Exploring side chains on a minibinder for rubrerythrin

The starting design was a 74-residue minibinder modelled against rubrerythrin from Halanaerobiales. Its first and third helices lay against a mostly helical patch of the target and reached the loop at the target's N-terminus. Every structure and outcome described here is a computer's prediction, and none is a laboratory measurement.

Target sequence: MFTSRLKGIEALEMAKNIEKDGFEFYQEQADRVDDDLKKLFLKLANDEKDHYKRFEELKHDHKKKTGEEDDYVYEPEVSAYLRVLVESTIFPEKAIKSFNNLDSILNFAIQAEKDSILFYQELLKYNKGRTAEVLTRLIKEEKTHLLDLTKYKADLK

Starting binder: QSLYPLTEEEKEFIYKIFKKFFGMSKDELKKALANPEYAYITYYARGFIKYVLKERGNDNVTDEELDEYVKEFQ

Computed backbone of the complex, before any changes:
Amino acid sequence: MFTSRLKGIEALEMAKNIEKDGFEFYQEQADRVDDDLKKLFLKLANDEKDHYKRFEELKHDHKKKTGEEDDYVYEPEVSAYLRVLVESTIFPEKAIKSFNNLDSILNFAIQAEKDSILFYQELLKYNKGRTAEVLTRLIKEEKTHLLDLTKYKADLK
Amino acid sequence: QSLYPLTEEEKEFIYKIFKKFFGMSKDELKKALANPEYAYITYYARGFIKYVLKERGNDNVTDEELDEYVKEFQ
């Protein structure tokens, strides 16, 4: 049976890497789109860069507060989901270049934002205090990203 | 010639992930894997298959073999 289970510190590292990949995705796609969408993607890229820095800080604080043996552990299916999200990369360079139409790019981005919200909600279940406050703010920002992308896609019709 | 098929336990593990994190039933997953707008789901399915195969001790699956494994969900 599946016994590899993710620790809290590993999940924070993964969240940091998701934000890095998101930055690279939005930065790259901004070069392939026009006007208002370009501005939106550049704003999203800048937000992802800030989120990366926040997760670096959360990881650092987590190490100070939590001994290796006291760290929380995720259920097997949650661990598999989180590992695949990072290891398969939501934003592989080769797959990104194969998205040759705007609908495919927007659908991919919308799903990535949904997945980030779900990931951070799992993190929130195991975190309290300042970390939970930061995660809550990040989730709200990711929801704003999702709404902006969804509105843009709807207006293309 | 022959790939060792996914066991029922391995398939159910992957179905659980799709239900929990994507809100997808088995039928919805089958439809999504056939839909080019949901190519993203295929990338995830390949990733979960890789994960399960790695837990089985197979760390050398090819892209062609992964494509065959994805068909087990179609």

On the binder's first helix, Glu9, Glu10 and Phe13 met the target's N-terminal Met1 and Phe2, while Phe13, Ile17, Lys20, Phe21 and Phe22 lined the target helix from Pro76 to Tyr81. The binder's third helix set Tyr44, Phe48 and Tyr51 against the stretch from Ala80 to Leu85, with Val52 and Glu55 beside the target's Phe2. Each candidate carried one binder substitution and was compared with the incumbent, the best design up to that point.

The first candidate, p.Tyr44Phe, ranked far better than the start. The binder's tyrosine had rested on the target's Leu85 and formed a hydrogen bond with its Asp115. Phenylalanine, the same ring without the hydroxyl, gave up that bond but lay against Tyr81 and Val84 as well as Leu85. A wholly nonpolar ring probably settled more easily onto this greasy surface. The candidate became the incumbent.

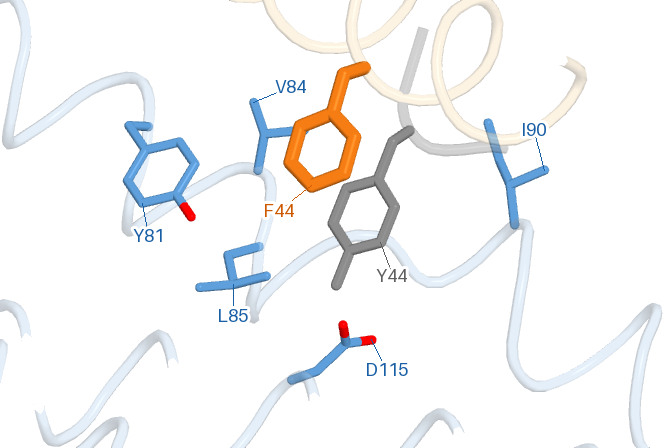
The p.Tyr44Phe substitution, with the old side chain in gray, the new one in orange and target residues, including Tyr81, Val84, Leu85 and Asp115, in blue. These views use one predicted model apiece and draw its polar contacts as dashes; the text counts only contacts that most of the models share.

With p.Phe13Leu, the design ranked far worse. Phenylalanine had spanned the target's Phe2, Pro76, Glu77 and Ala80, linking the N-terminal loop to the helix. The smaller leucine no longer reached Ala80, and a hydrogen bond from the binder's Tyr40 to the target's Asp115 also disappeared. Leucine may have been too small to fill the space, and Phe13 stayed.

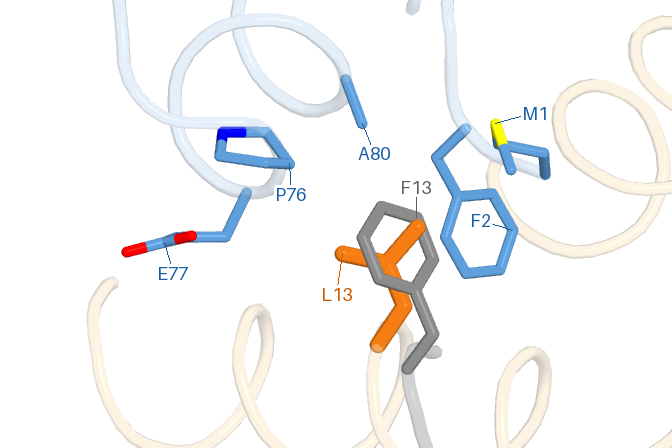
The p.Phe13Leu substitution beside the target's Phe2, Pro76, Glu77 and Ala80.

Next came p.Phe21Arg, which was expected to hurt badly and was discarded. The binder's ring had sat against Val78, Tyr81 and Glu122 of the target. Arginine might in principle pair with that glutamate, but the variant could not be placed on the target with any confidence, so its contacts could not be interpreted.

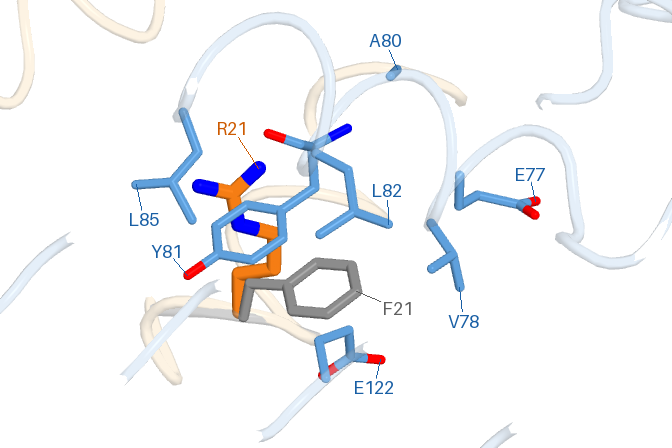
The p.Phe21Arg variant laid onto the earlier design's pose, near the target's Val78, Tyr81 and Glu122.

The p.Tyr43Leu candidate ranked better. On the binder's third helix, tyrosine had touched the target's Ser88, and leucine kept that contact while adding Thr89. A compact, branched side chain may have fitted these small residues more closely. Although the binder's Tyr51 lost a hydrogen bond to the backbone of the target's Ser4, this design, carrying Leu43 and Phe44, took over as incumbent.

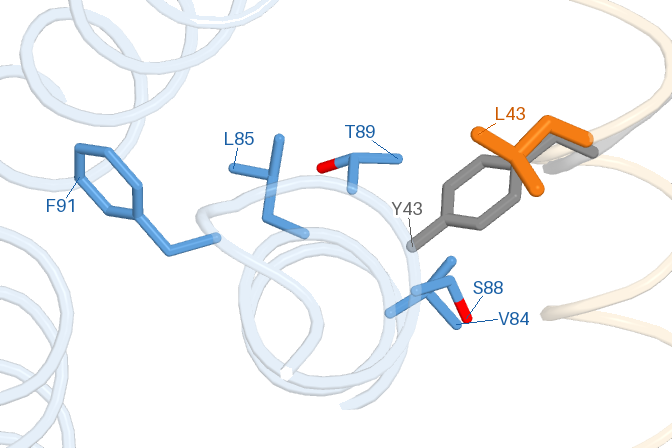
The p.Tyr43Leu substitution near the target's Val84, Leu85, Ser88 and Thr89.

Introducing p.Glu55Gln left the ranking about level. Glutamine leaned on the target's Phe2 as glutamate had, which suggested that this contact needed no charge. Elsewhere, the binder's Lys16 lost its salt bridge with the target's Glu77. The incumbent stood.

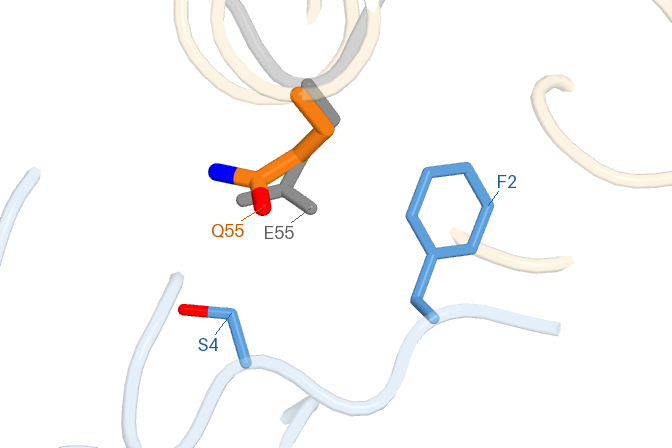
The p.Glu55Gln substitution next to the target's Phe2 and Ser4.

The p.Asp27Glu candidate also ranked alongside the incumbent and was not kept. This position lay on the binder's second helix, where neither acid made lasting contact with the target, so an extra methylene had little to affect.

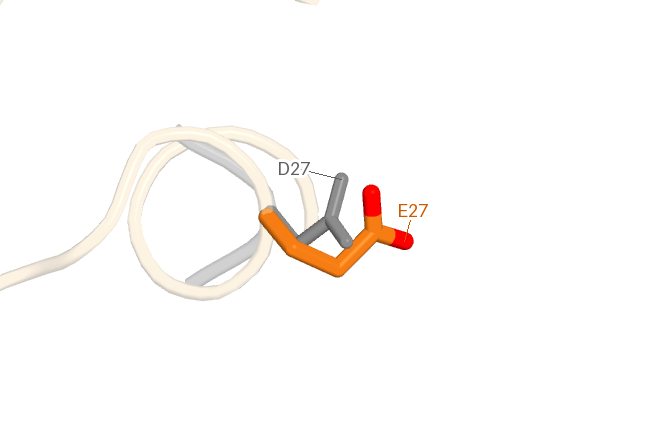
The p.Asp27Glu substitution, with no target residue close enough to be drawn.

For p.Glu55Asp, the prediction was neither help nor harm. The shorter acid still touched the target's Phe2 and added hydrogen bonding to Thr3, including its backbone. The binder's Tyr51 regained its bond to the Ser4 backbone, while Glu9 lost one to the backbone of the target's Met1. Rearranging polar contacts along this loop brought no clear net benefit, and Glu55 remained.

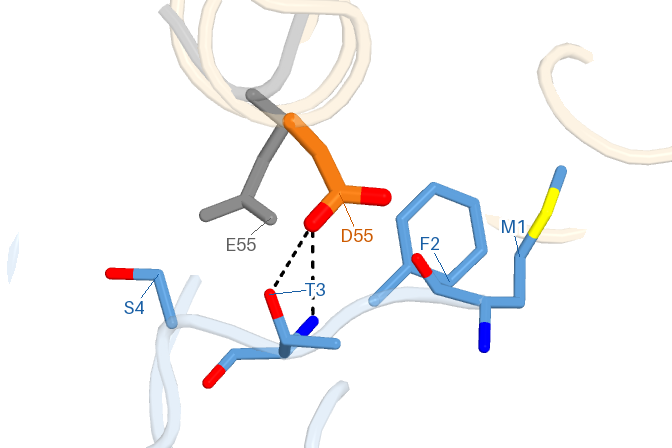
The p.Glu55Asp substitution alongside the target's Met1, Phe2, Thr3 and Ser4.

The p.Phe21Gly substitution ranked far worse and was dropped. Without a side chain, the position lost the target's Val78 and Glu122 and only grazed Tyr81. The binder's Ile17 picked up contacts with Ala80 and Tyr81, but these did not compensate. Removing the ring probably left nonpolar surface uncovered, and glycine's flexibility may also have loosened the helix.

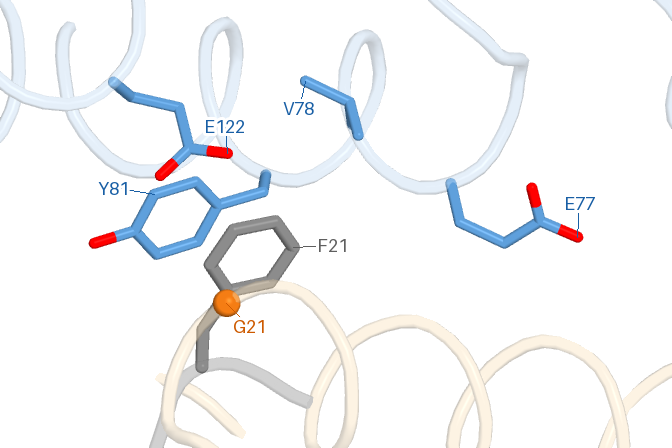
The p.Phe21Gly substitution opposite the target's Glu77, Val78, Tyr81 and Glu122.

Tried again, now with Leu43 in place, p.Phe13Leu ranked worse. Leucine held on to the target's Pro76 and Glu77 but missed both Phe2 and Ala80. Contact with Ala80 had thus vanished in both backgrounds, supporting the idea that the ring's reach mattered. The incumbent kept its phenylalanine.

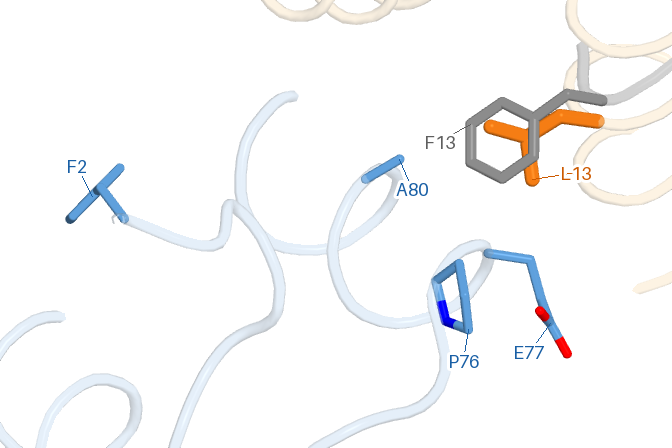
The p.Phe13Leu substitution among the target's Phe2, Pro76, Glu77 and Ala80.

The p.Phe44Glu substitution was expected to hurt. In the incumbent, this ring covered the target's Tyr81, Val84, Leu85 and Thr89, whereas glutamate merely brushed Val84. A carboxylate is costly to pull out of water, and this largely nonpolar patch presumably offered little in return. Phe44 was retained.

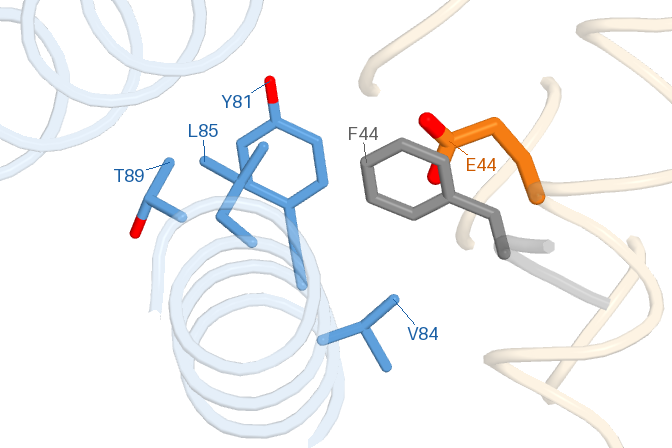
The p.Phe44Glu substitution facing the target's Tyr81, Val84, Leu85 and Thr89.

A candidate bearing p.Ile17Asn ranked worse and was set aside. Asparagine touched the target's Glu77 just as isoleucine had, and a few contacts appeared elsewhere, so the contacts did not explain the decline. One possibility was that a polar amide, also a poorer helix former, supported the neighbouring binder rings at positions 13 and 21 less well.

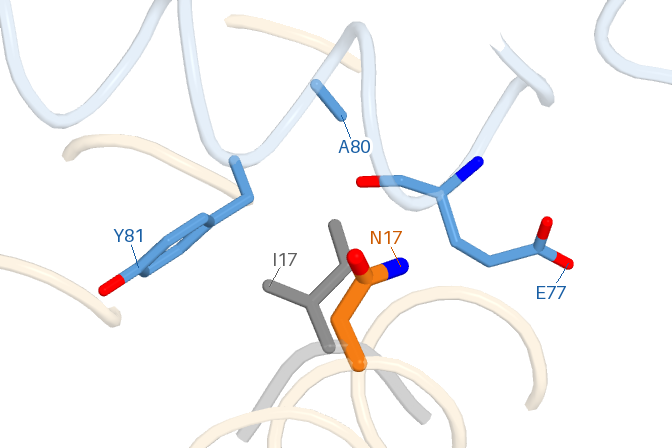
The p.Ile17Asn substitution near the target's Glu77, Ala80 and Tyr81.

With p.Glu9Asp, the ranking hardly moved. The binder's glutamate had lain against the target's Met1 and hydrogen bonded to its backbone, while the shorter aspartate made only glancing contact with Phe2. That hold on the tip of the target chain seemed dispensable, though the incumbent went unchanged.

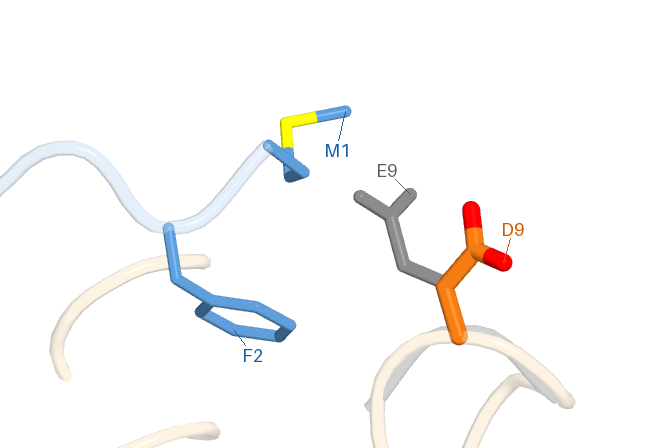
The p.Glu9Asp substitution by the target's Met1 and Phe2.

The p.Phe21Asp candidate ranked far worse and was not adopted. Aspartate still met the target's Tyr81, but it lost Val78 and brought a negative charge close to Glu122. Repulsion may have contributed, yet arginine and glycine had also fared very poorly here. The simplest explanation for all three was the loss of a large nonpolar ring.

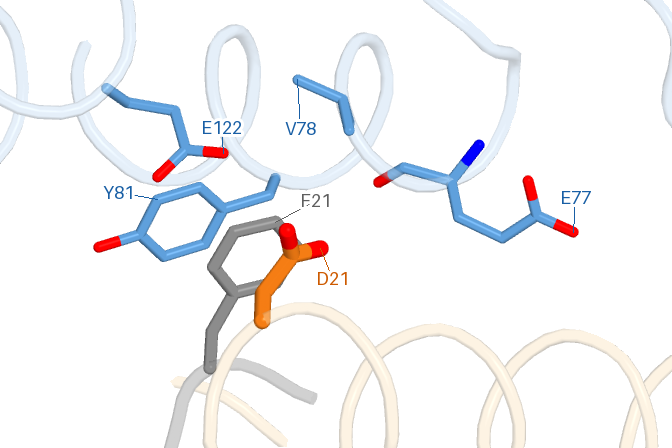
The p.Phe21Asp substitution close to the target's Val78, Tyr81 and Glu122.

Making p.Phe48Gly produced no appreciable change in rank. The binder's ring had pressed against the target's Tyr81 and Val84, and glycine kept only a faint touch on Val84. The contacts did not show why so large a deletion was tolerated, although the binder's Phe44 still covered both residues. A ring at the interface was evidently not always essential to the prediction. Without a gain, the incumbent held.

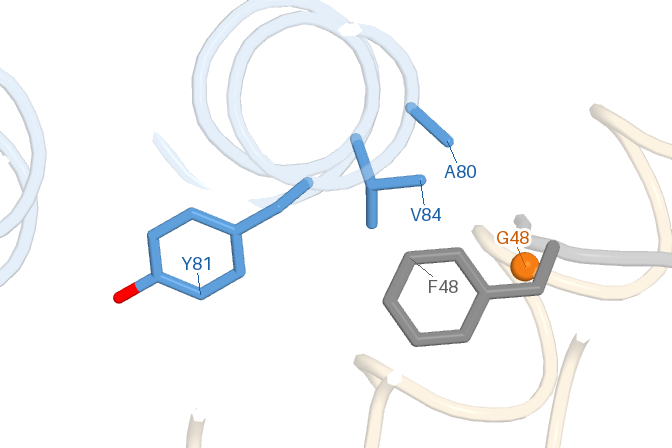
The p.Phe48Gly substitution across from the target's Ala80, Tyr81 and Val84.

The p.Tyr51Val candidate ranked about the same as the incumbent, which stayed. Tyrosine had rested against the target's Ala80 and Arg83, and valine just skimmed Ala80 and Val84. The binder's Phe48 gained contact with Ala80, perhaps making up part of the difference.

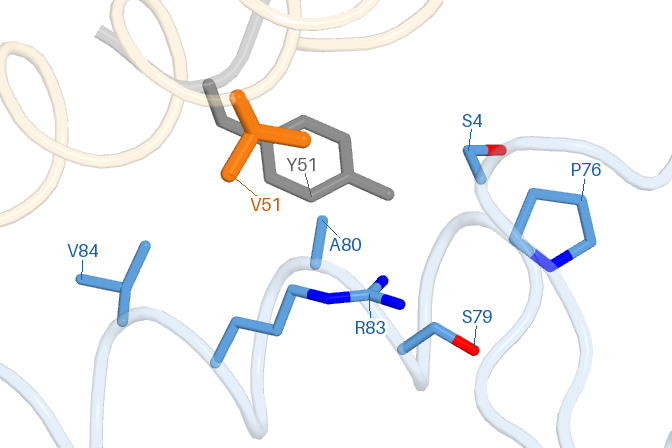
The p.Tyr51Val substitution near the target's Ala80, Arg83 and Val84.

Neither gain nor loss was expected from p.Glu10Pro, and it was not carried forward. Proline touched the target's Phe2 as glutamate had, and the binder's Arg56 joined in against that ring. Proline often disrupts helices, but it is more easily accommodated near their beginning, which may have been why it passed here.

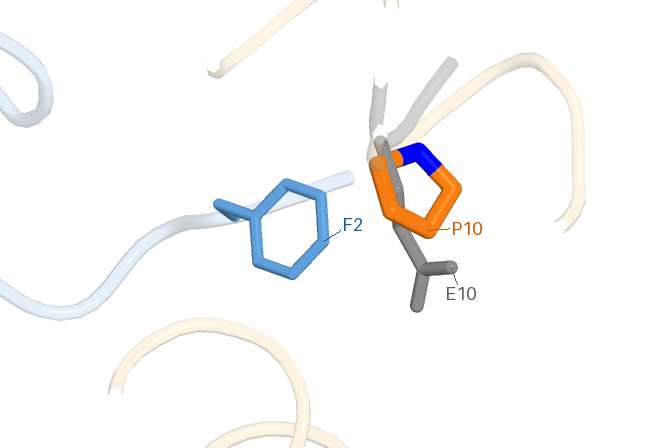
The p.Glu10Pro substitution next to the target's Phe2.

The p.Phe13Tyr substitution ranked far worse. Tyrosine formed a hydrogen bond with the backbone of the target's Pro76 and stayed against Glu77, but lost Phe2 and Ala80. The added hydroxyl may have drawn the ring out of its nonpolar seat. Together with the leucine results, this suggested a site particular about both shape and polarity, and Phe13 remained.

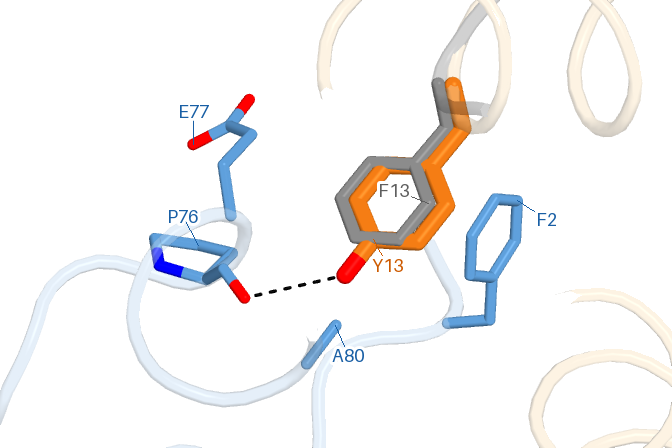
The p.Phe13Tyr substitution amid the target's Phe2, Pro76, Glu77 and Ala80.

With p.Lys16Leu, the design ranked roughly even with the incumbent and did not replace it. Leucine still lay against the target's Glu77 but could not form lysine's salt bridge. The binder's Lys20 paired with Glu77 instead, which may have offset the loss.

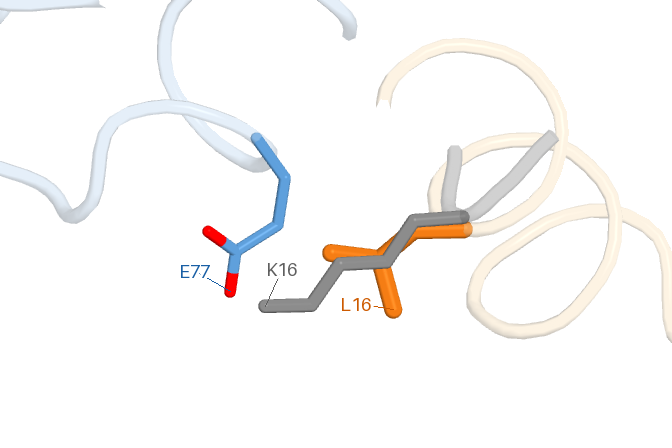
The p.Lys16Leu substitution beside the target's Glu77.

The best design overall therefore combined p.Tyr44Phe and p.Tyr43Leu. It ranked far better than the start, and its interface was predicted with confidence, though whether it really binds remained unknown.

Final binder: QSLYPLTEEEKEFIYKIFKKFFGMSKDELKKALANPEYAYITLFARGFIKYVLKERGNDNVTDEELDEYVKEFQ

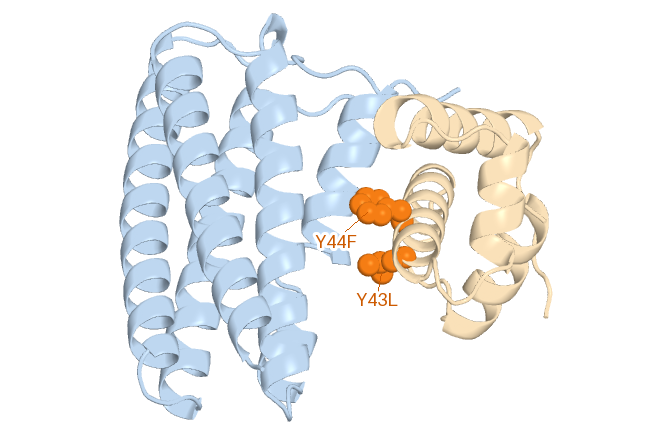
The whole final complex, with the target in pale blue, the binder in pale orange and the side chains that differ from the start as orange spheres.

For this target, the predictions favored three phenylalanines on the binder: Phe13 between the target's Phe2 and the helix around Pro76 and Ala80, Phe21 against Val78 and Tyr81, and Phe44 over Tyr81, Val84 and Leu85. They also preferred leucine to tyrosine at binder position 43, beside the target's Ser88 and Thr89, and isoleucine to asparagine at 17. Binder positions 9, 10, 16, 27, 48, 51 and 55 tolerated the substitutions tried, each taken singly. The changes to avoid were a smaller side chain at 13 or 21, a charge at 21 or 44, and a ring hydroxyl at 13 or 44. At those last two positions, close nonpolar packing ranked better even though tyrosine offered a hydrogen bond.